Client: What surface of the target does this binder cover?

Consultant: A mostly helical face of the UPF0297 protein Lreu_0534 from Limosilactobacillus reuteri, with hydrophobic patches among polar and charged side chains. All structures and outcomes here are computed, not measured.

Client: The target sequence is: MATNDKTMFFDFGQERQEDIKQTLKTVYESLEEKGYNPINQIVGYLLSGDPAYIPRLNDARNLIRQHERDEIIEELVRSYLKNNGETK

The starting minibinder, 69 residues long, is: SNLPEDSDDSDAVVARKAAFANRSFDSPRKRVGPKRFTIMIASRFRNRFRAKGKLRAARMMDDLIAAIQ

The predicted pose of the binder on its target:
Amino acid sequence: MATNDKTMFFDFGQERQEDIKQTLKTVYESLEEKGYNPINQIVGYLLSGDPAYIPRLNDARNLIRQHERDEIIEELVRSYLKNNGETK
Amino acid sequence: SNLPEDSDDSDAVVARKAAFANRSFDSPRKRVGPKRFTIMIASRFRNRFRAKGKLRAARMMDDLIAAIQ
């Protein structure tokens, strides 16, 4: 069995981050398509845990529920601080 | 066509949450400005992270707050 070096593929943290980014993009776009304010709805969901803030369009409700809310918040903060430094 | 996907029911629930969210966030955001409002929300998340023992995430919220100010 595999007791060898793992030089090939050990990147689950980055894949999770990309999954969260793609999920948020789909959720944001779905909220815009429905005419909602995406920021208000996403913040409402993250604060309350109530998936009713997120529509079913594009499977957005199920997609956002695939991740812990704390994971989503951490990714948002990490992405903001790395990309913008101090603003946005 | 009669497509009662209940999309109207689902949409009605989301619309009620939207009315609540817009009222809960738009008015305070206008009153204190988007920067101070974001700091307020980030502080709520920071406190939640601390309560769950997620200290690295809490510090990231502190860094966000400092970067906004």

Binder Arg48 pairs with target Asp70 but sits near the target's like-charged Arg69, while binder Ala67 grazes Leu81. Any binding benefit from R48E with A67V?

Consultant: None. They're a predicted liability relative to the parent, meaning the best design so far. Val67 rests against target Leu81, but Glu48 forms no salt bridge, and binder Lys52 loses its own to target Asp70. Losing those pairings may be the cost.

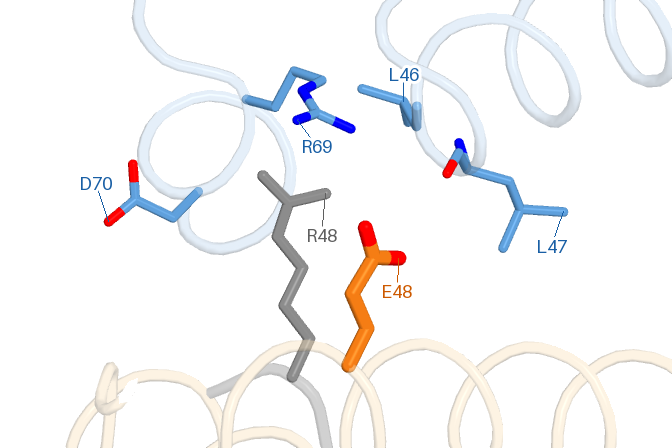
R48E near target Arg69 and Asp70, with the old side chain gray, the new one orange and target residues blue. Here and below, any dashes link polar atoms that lie close in one sampled model; only those that persist from model to model count as bonds in the text.

Client: In helix 1, Asp11 pairs with target Lys34, Asn22 hydrogen-bonds to target Asn40, and Pro28 has no steady partner. Claim: the D11E, N22D, P28I variant binds better. Agree or disagree?

Consultant: Agree, it's predicted to bind better and becomes the parent. Both interactions persist, Ile28 stays free, and the binder's Ala18 backbone bonds to target Gln41. No single mutation can take the credit.

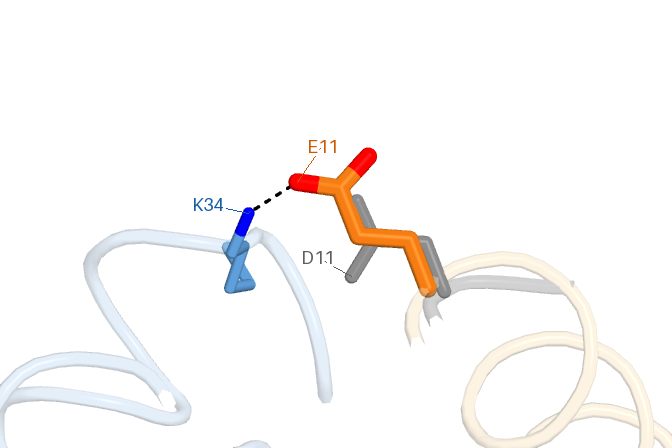
D11E beside target Lys34.

Client: Binder Asp8 makes no lasting contact, and Met60 in helix 3 touches target Val77. Would D8P with M60L strengthen the grip?

Consultant: Yes, modelled binding strengthens, and both carry forward. Leu60 meets target Glu74 and Val77, though the Ala18 bond disappears. Leucine may fit better, or proline may steady the beginning of helix 1.

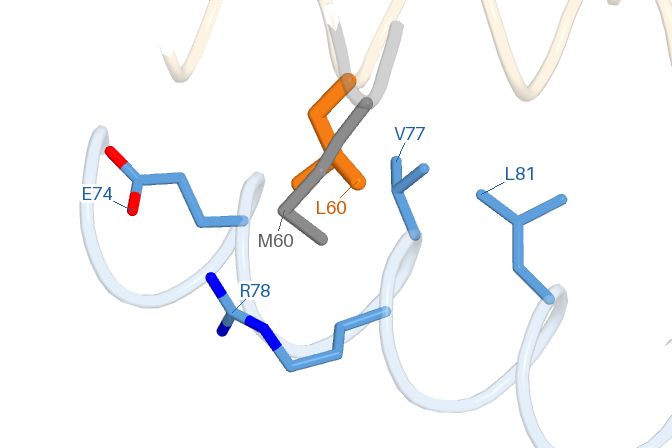
M60L near target Glu74, Val77 and Arg78.

Client: Binder Asp6 touches target Arg56, Asp26 bonds to target Asn40, and Met61 covers target Ile73 and Val77. Is the D6I, D26S, M61F variant likely to gain or lose affinity?

Consultant: Likely to lose a great deal. Phe61 keeps the same partners, but Ile6 disengages, Ser26 only brushes Asn40, and binder Asp22 and Arg29 stop bonding to it. Dismantling that polar cluster is a plausible cause.

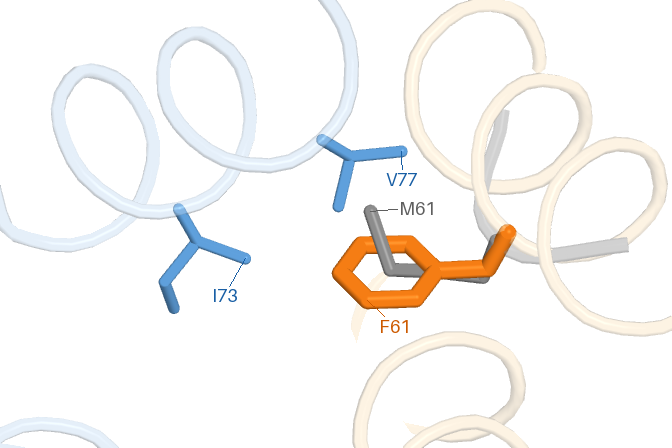
M61F against target Ile73 and Val77.

Client: Binder Asp22 hydrogen-bonds to target Asn40. Does the D22N variant bind less well than the parent?

Consultant: No, about as well in the prediction, so Asp22 stays. Asparagine keeps the bond, suggesting that the charge is dispensable.

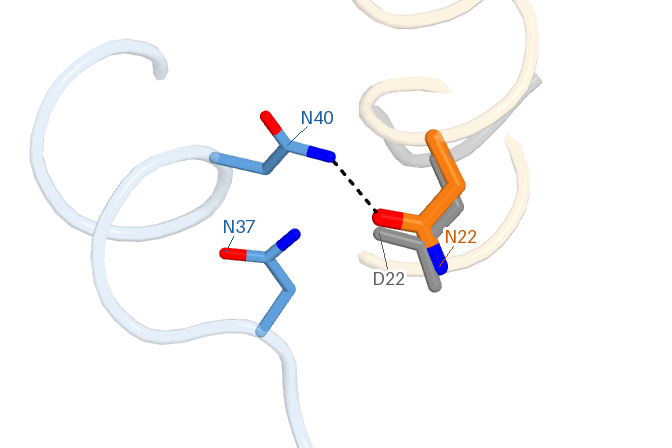
D22N beside target Asn37 and Asn40.

Client: Binder loop residues Glu5 and Asp6 touch target Arg56, Glu5 only faintly, and Arg48 neighbors target Arg69. Which way do E5P, D6N and R48E shift affinity?

Consultant: Downward; affinity likely drops. Glu48 pairs with Arg69, but both loop positions let go, and binder Glu11 and Lys52 lose their salt bridges. Those losses seem to outweigh the new pairing.

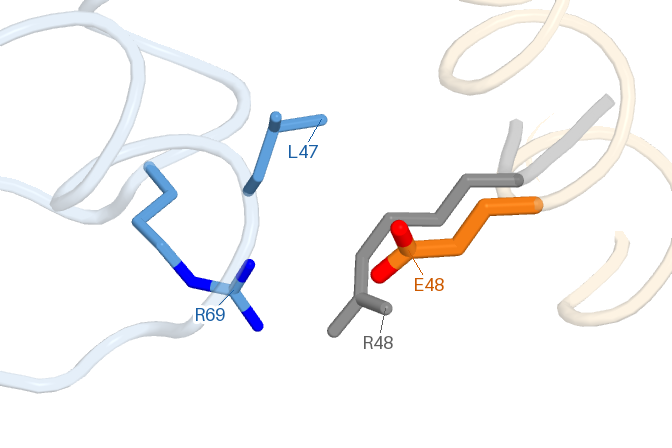
R48E near target Leu47 and Arg69.

Client: Binder Val13 skims target Ala52, Arg48 faces target Arg69, and Leu64 lies against target Val77 and Tyr80. Any benefit from V13A, R48E and L64F?

Consultant: No predicted benefit, no harm, so the parent stands. Ala13 and Phe64 keep those contacts and Glu48 pairs with Arg69, while binder Lys52 and Lys54 lose their bridges to target Asp70. Gains and losses may cancel.

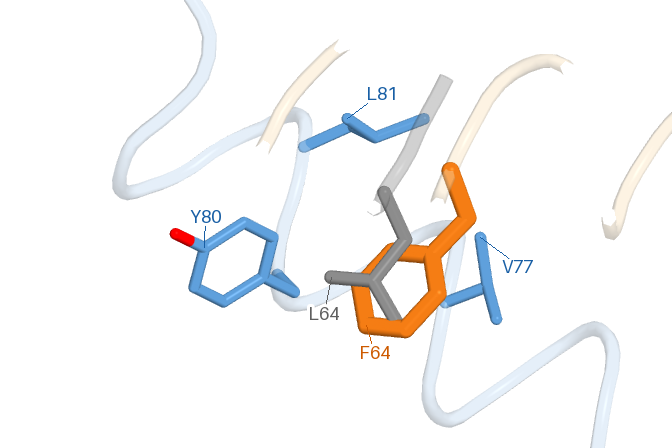
L64F near target Val77, Tyr80 and Leu81.

Client: Binder Glu11 pairs with target Lys34, while Lys17 bridges to target Asp50 and lies along Ala52 and Tyr53. Claim: E11W with K17N makes a better binder. Agree?

Consultant: Disagree; predicted binding is far worse. The variant has no reliable placement, so its contacts are unknown. Both mutations remove charges used in salt bridges, which probably matters.

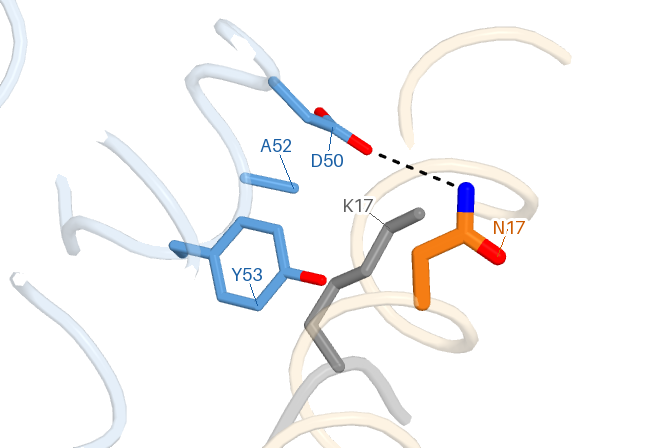
K17N with target Asp50, Ala52 and Tyr53.

Client: Binder Val14 touches target Tyr36, Leu60 meets target Glu74 and Val77, and Leu64 meets target Val77 and Tyr80. Should V14I, L60H and L64I gain or lose affinity?

Consultant: They likely lose it heavily, and no trustworthy binding arrangement emerges. Polar histidine may suit the Val77 patch poorly, or the isoleucines may be awkward shapes there and beside Tyr36.

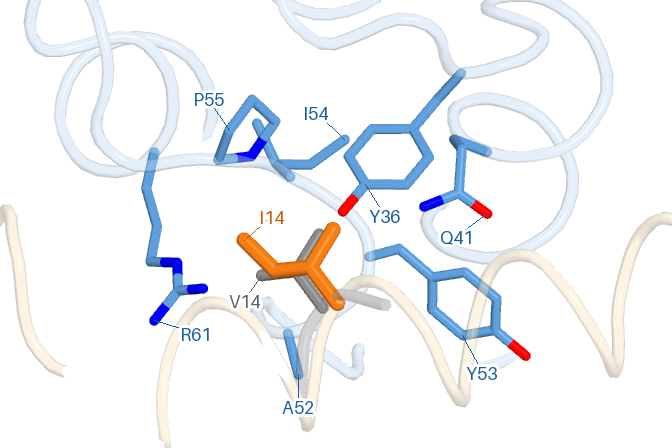
V14I with target Tyr36, Gln41 and Tyr53.

Client: Binder Lys17 engages target Asp50, Ala52 and Tyr53, and Asp22 bonds to target Asn40. Does the K17Y, D22N variant bind less well?

Consultant: Yes, far less well by prediction, and its position is uncertain. Since D22N alone is neutral, suspicion falls on Tyr17, which is bulky and cannot form a salt bridge with Asp50.

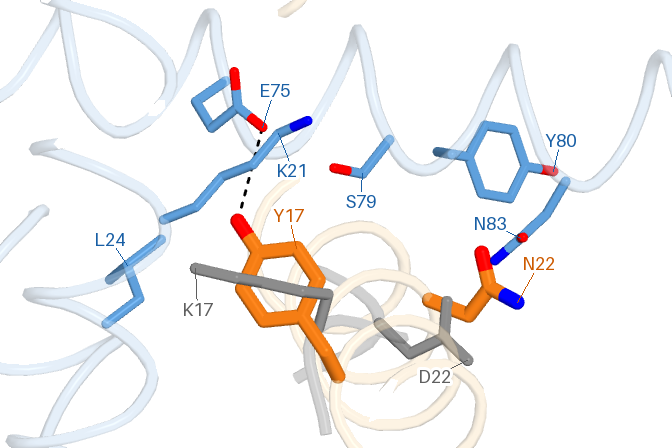
K17Y and D22N, with the old binder laid onto the new pose, showing target Lys21, Leu24, Glu75 and Tyr80.

Client: Phe49 in helix 2 leans on target Asp70 and Ile73. Would F49V tighten the grip?

Consultant: No, it greatly weakens the modelled grip. Val49 retains Asp70 but misses Ile73, and binder Ile41 and Ala57 lose their packing too. The large ring apparently fills space that valine cannot reach.

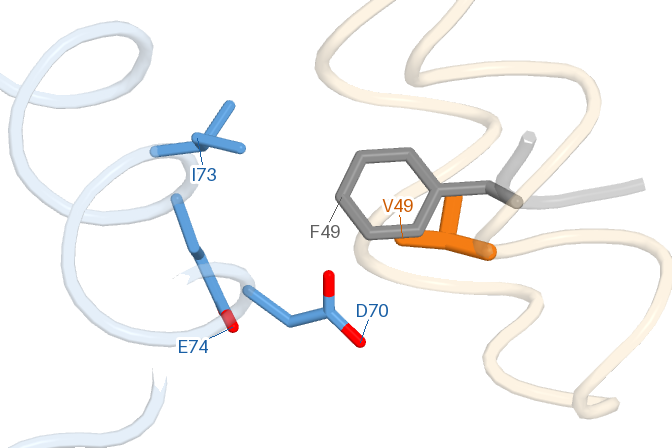
F49V near target Asp70, Ile73 and Glu74.

Client: Binder Leu64 contacts target Val77 and Tyr80. In which direction does L64F alone shift affinity?

Consultant: Upward; affinity likely rises, and Phe64 joins the parent. Its partners are unchanged, but an aromatic ring may cover them more fully. The accompanying mutations probably mask this benefit in the earlier variant.

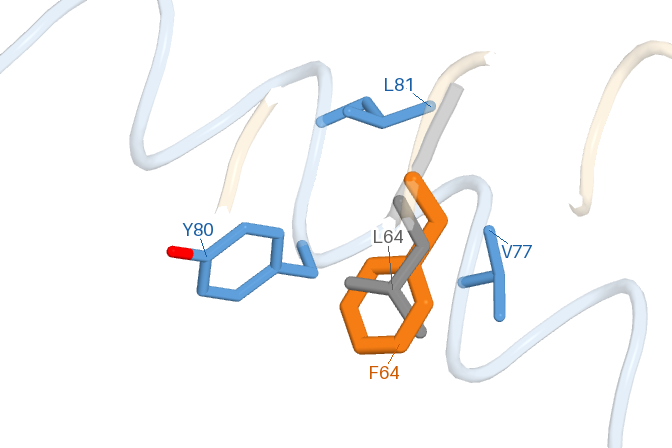
L64F against target Val77, Tyr80 and Leu81.

Client: Binder Ala18 touches target Tyr36, Ser27 has no stable contact, and Leu60 now spans target Glu74, Val77 and Arg78. Any benefit from A18V, S27A and L60M?

Consultant: None; the set is a computed liability. Val18 adds target Gln41, Ala27 stays free, and Met60 keeps leucine's partners. Crowding by valine or methionine's flexibility could contribute, but the contacts don't settle it.

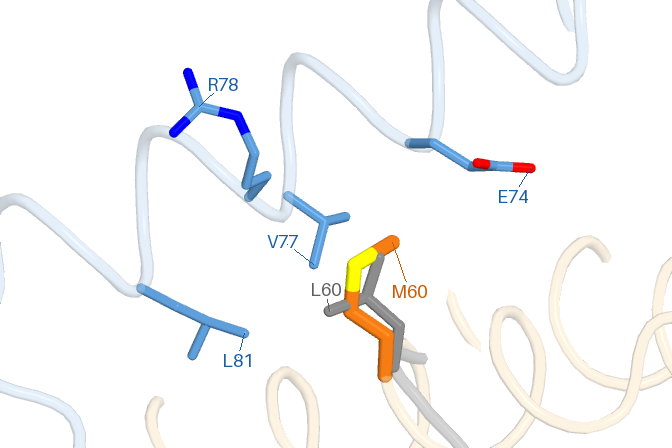
L60M near target Glu74, Val77 and Arg78.

Client: Binder Pro4, in a loop, has no regular partner, and Asp22 bonds to target Asn40. Claim: P4D with D22N binds better. Agree?

Consultant: Disagree; it's predicted to be about equal, and neither is kept. Asn22 preserves the bond, while Asp4 touches target Arg56 and bonds to it through the backbone. That loop contact seems to add little.

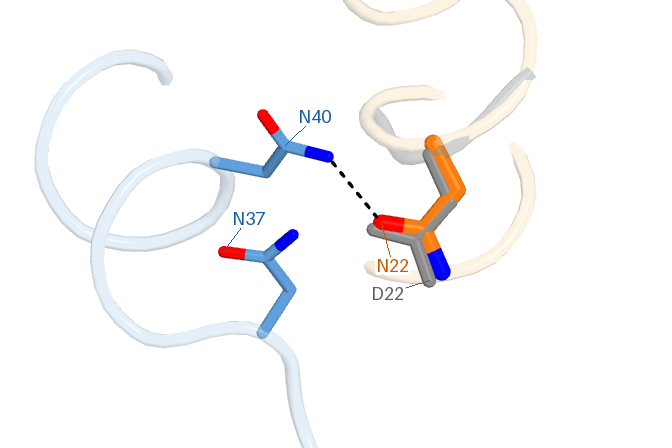
D22N near target Asn37 and Asn40.

Client: Asp63 in helix 3 just grazes target Leu81. Is D63W likely to gain or lose affinity?

Consultant: Likely neither, so Asp63 remains. Tryptophan also only skims Leu81, suggesting that this position is too peripheral for bulk to help.

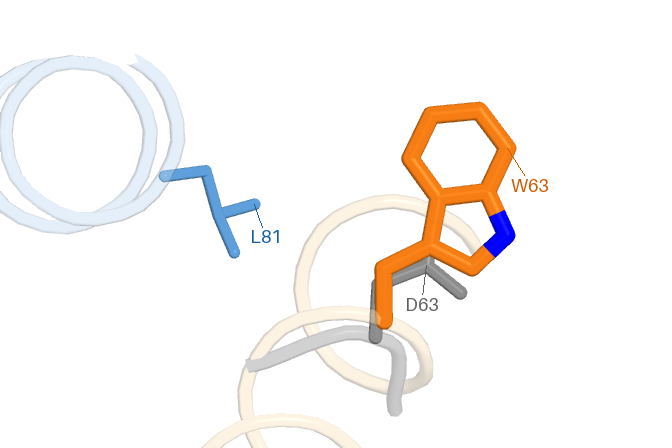
D63W beside target Leu81.

Client: Binder Ser10 brushes target Arg61, and Lys17 holds target Asp50, Ala52 and Tyr53. Does the S10Q, K17S variant bind less well?

Consultant: Yes, it's expected to bind less well. Gln10 reaches target Arg56 and bonds to Arg61. Ser17 bonds to target Gln41 and the Ala52 backbone, and still touches Tyr53. But the Asp50 bridge goes, as does binder Leu60's packing against target Glu74 and Val77. The new hydrogen bonds apparently cannot compensate.

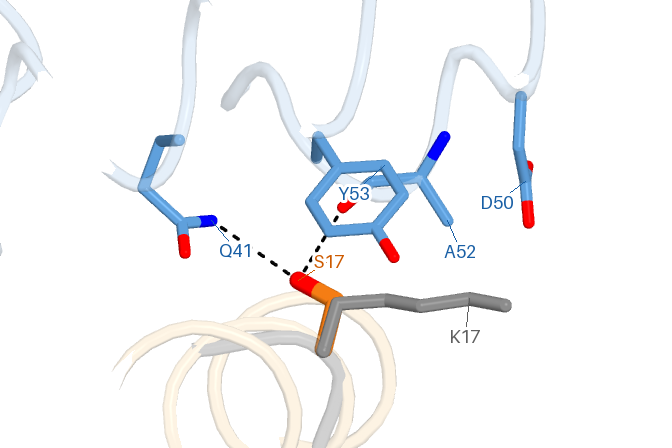
K17S among target Gln41, Asp50, Ala52 and Tyr53.

Client: Which design is best overall?

Consultant: The one carrying D8P, D11E, N22D, P28I, M60L and L64F, predicted to bind far better than the start, with a confidently modelled interface: SNLPEDSPDSEAVVARKAAFADRSFDSIRKRVGPKRFTIMIASRFRNRFRAKGKLRAARLMDDFIAAIQ

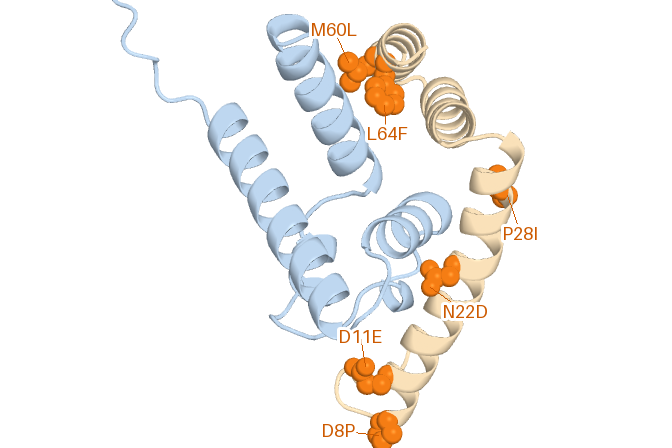
The final complex, with the target pale blue, the binder pale orange and side chains that differ from the start as orange spheres.

Client: So what does this target want from a binder?

Consultant: In helix 1, the predictions favor lysine at 17 for target Asp50, an acid at 11 for target Lys34, and compact side chains at 14 and 18 against target Tyr36. Positions 22, 26 and 29 should hydrogen-bond to target Asn40, with either aspartate or asparagine serving at 22.

They also favor broad hydrophobic cover: Phe49 on target Ile73, Leu60 by target Val77, and Phe64 across Val77 and Tyr80. Binder Phe25 and Phe45 sit around target Leu47, though no variant tests them. Binder Arg48, Lys52 and Lys54 supply positive charge around target Asp70.

The predictions argue against replacing Lys17, shrinking Phe49, disturbing the Asn40 cluster or making position 48 acidic, although only the Phe49 warning rests on a lone mutation.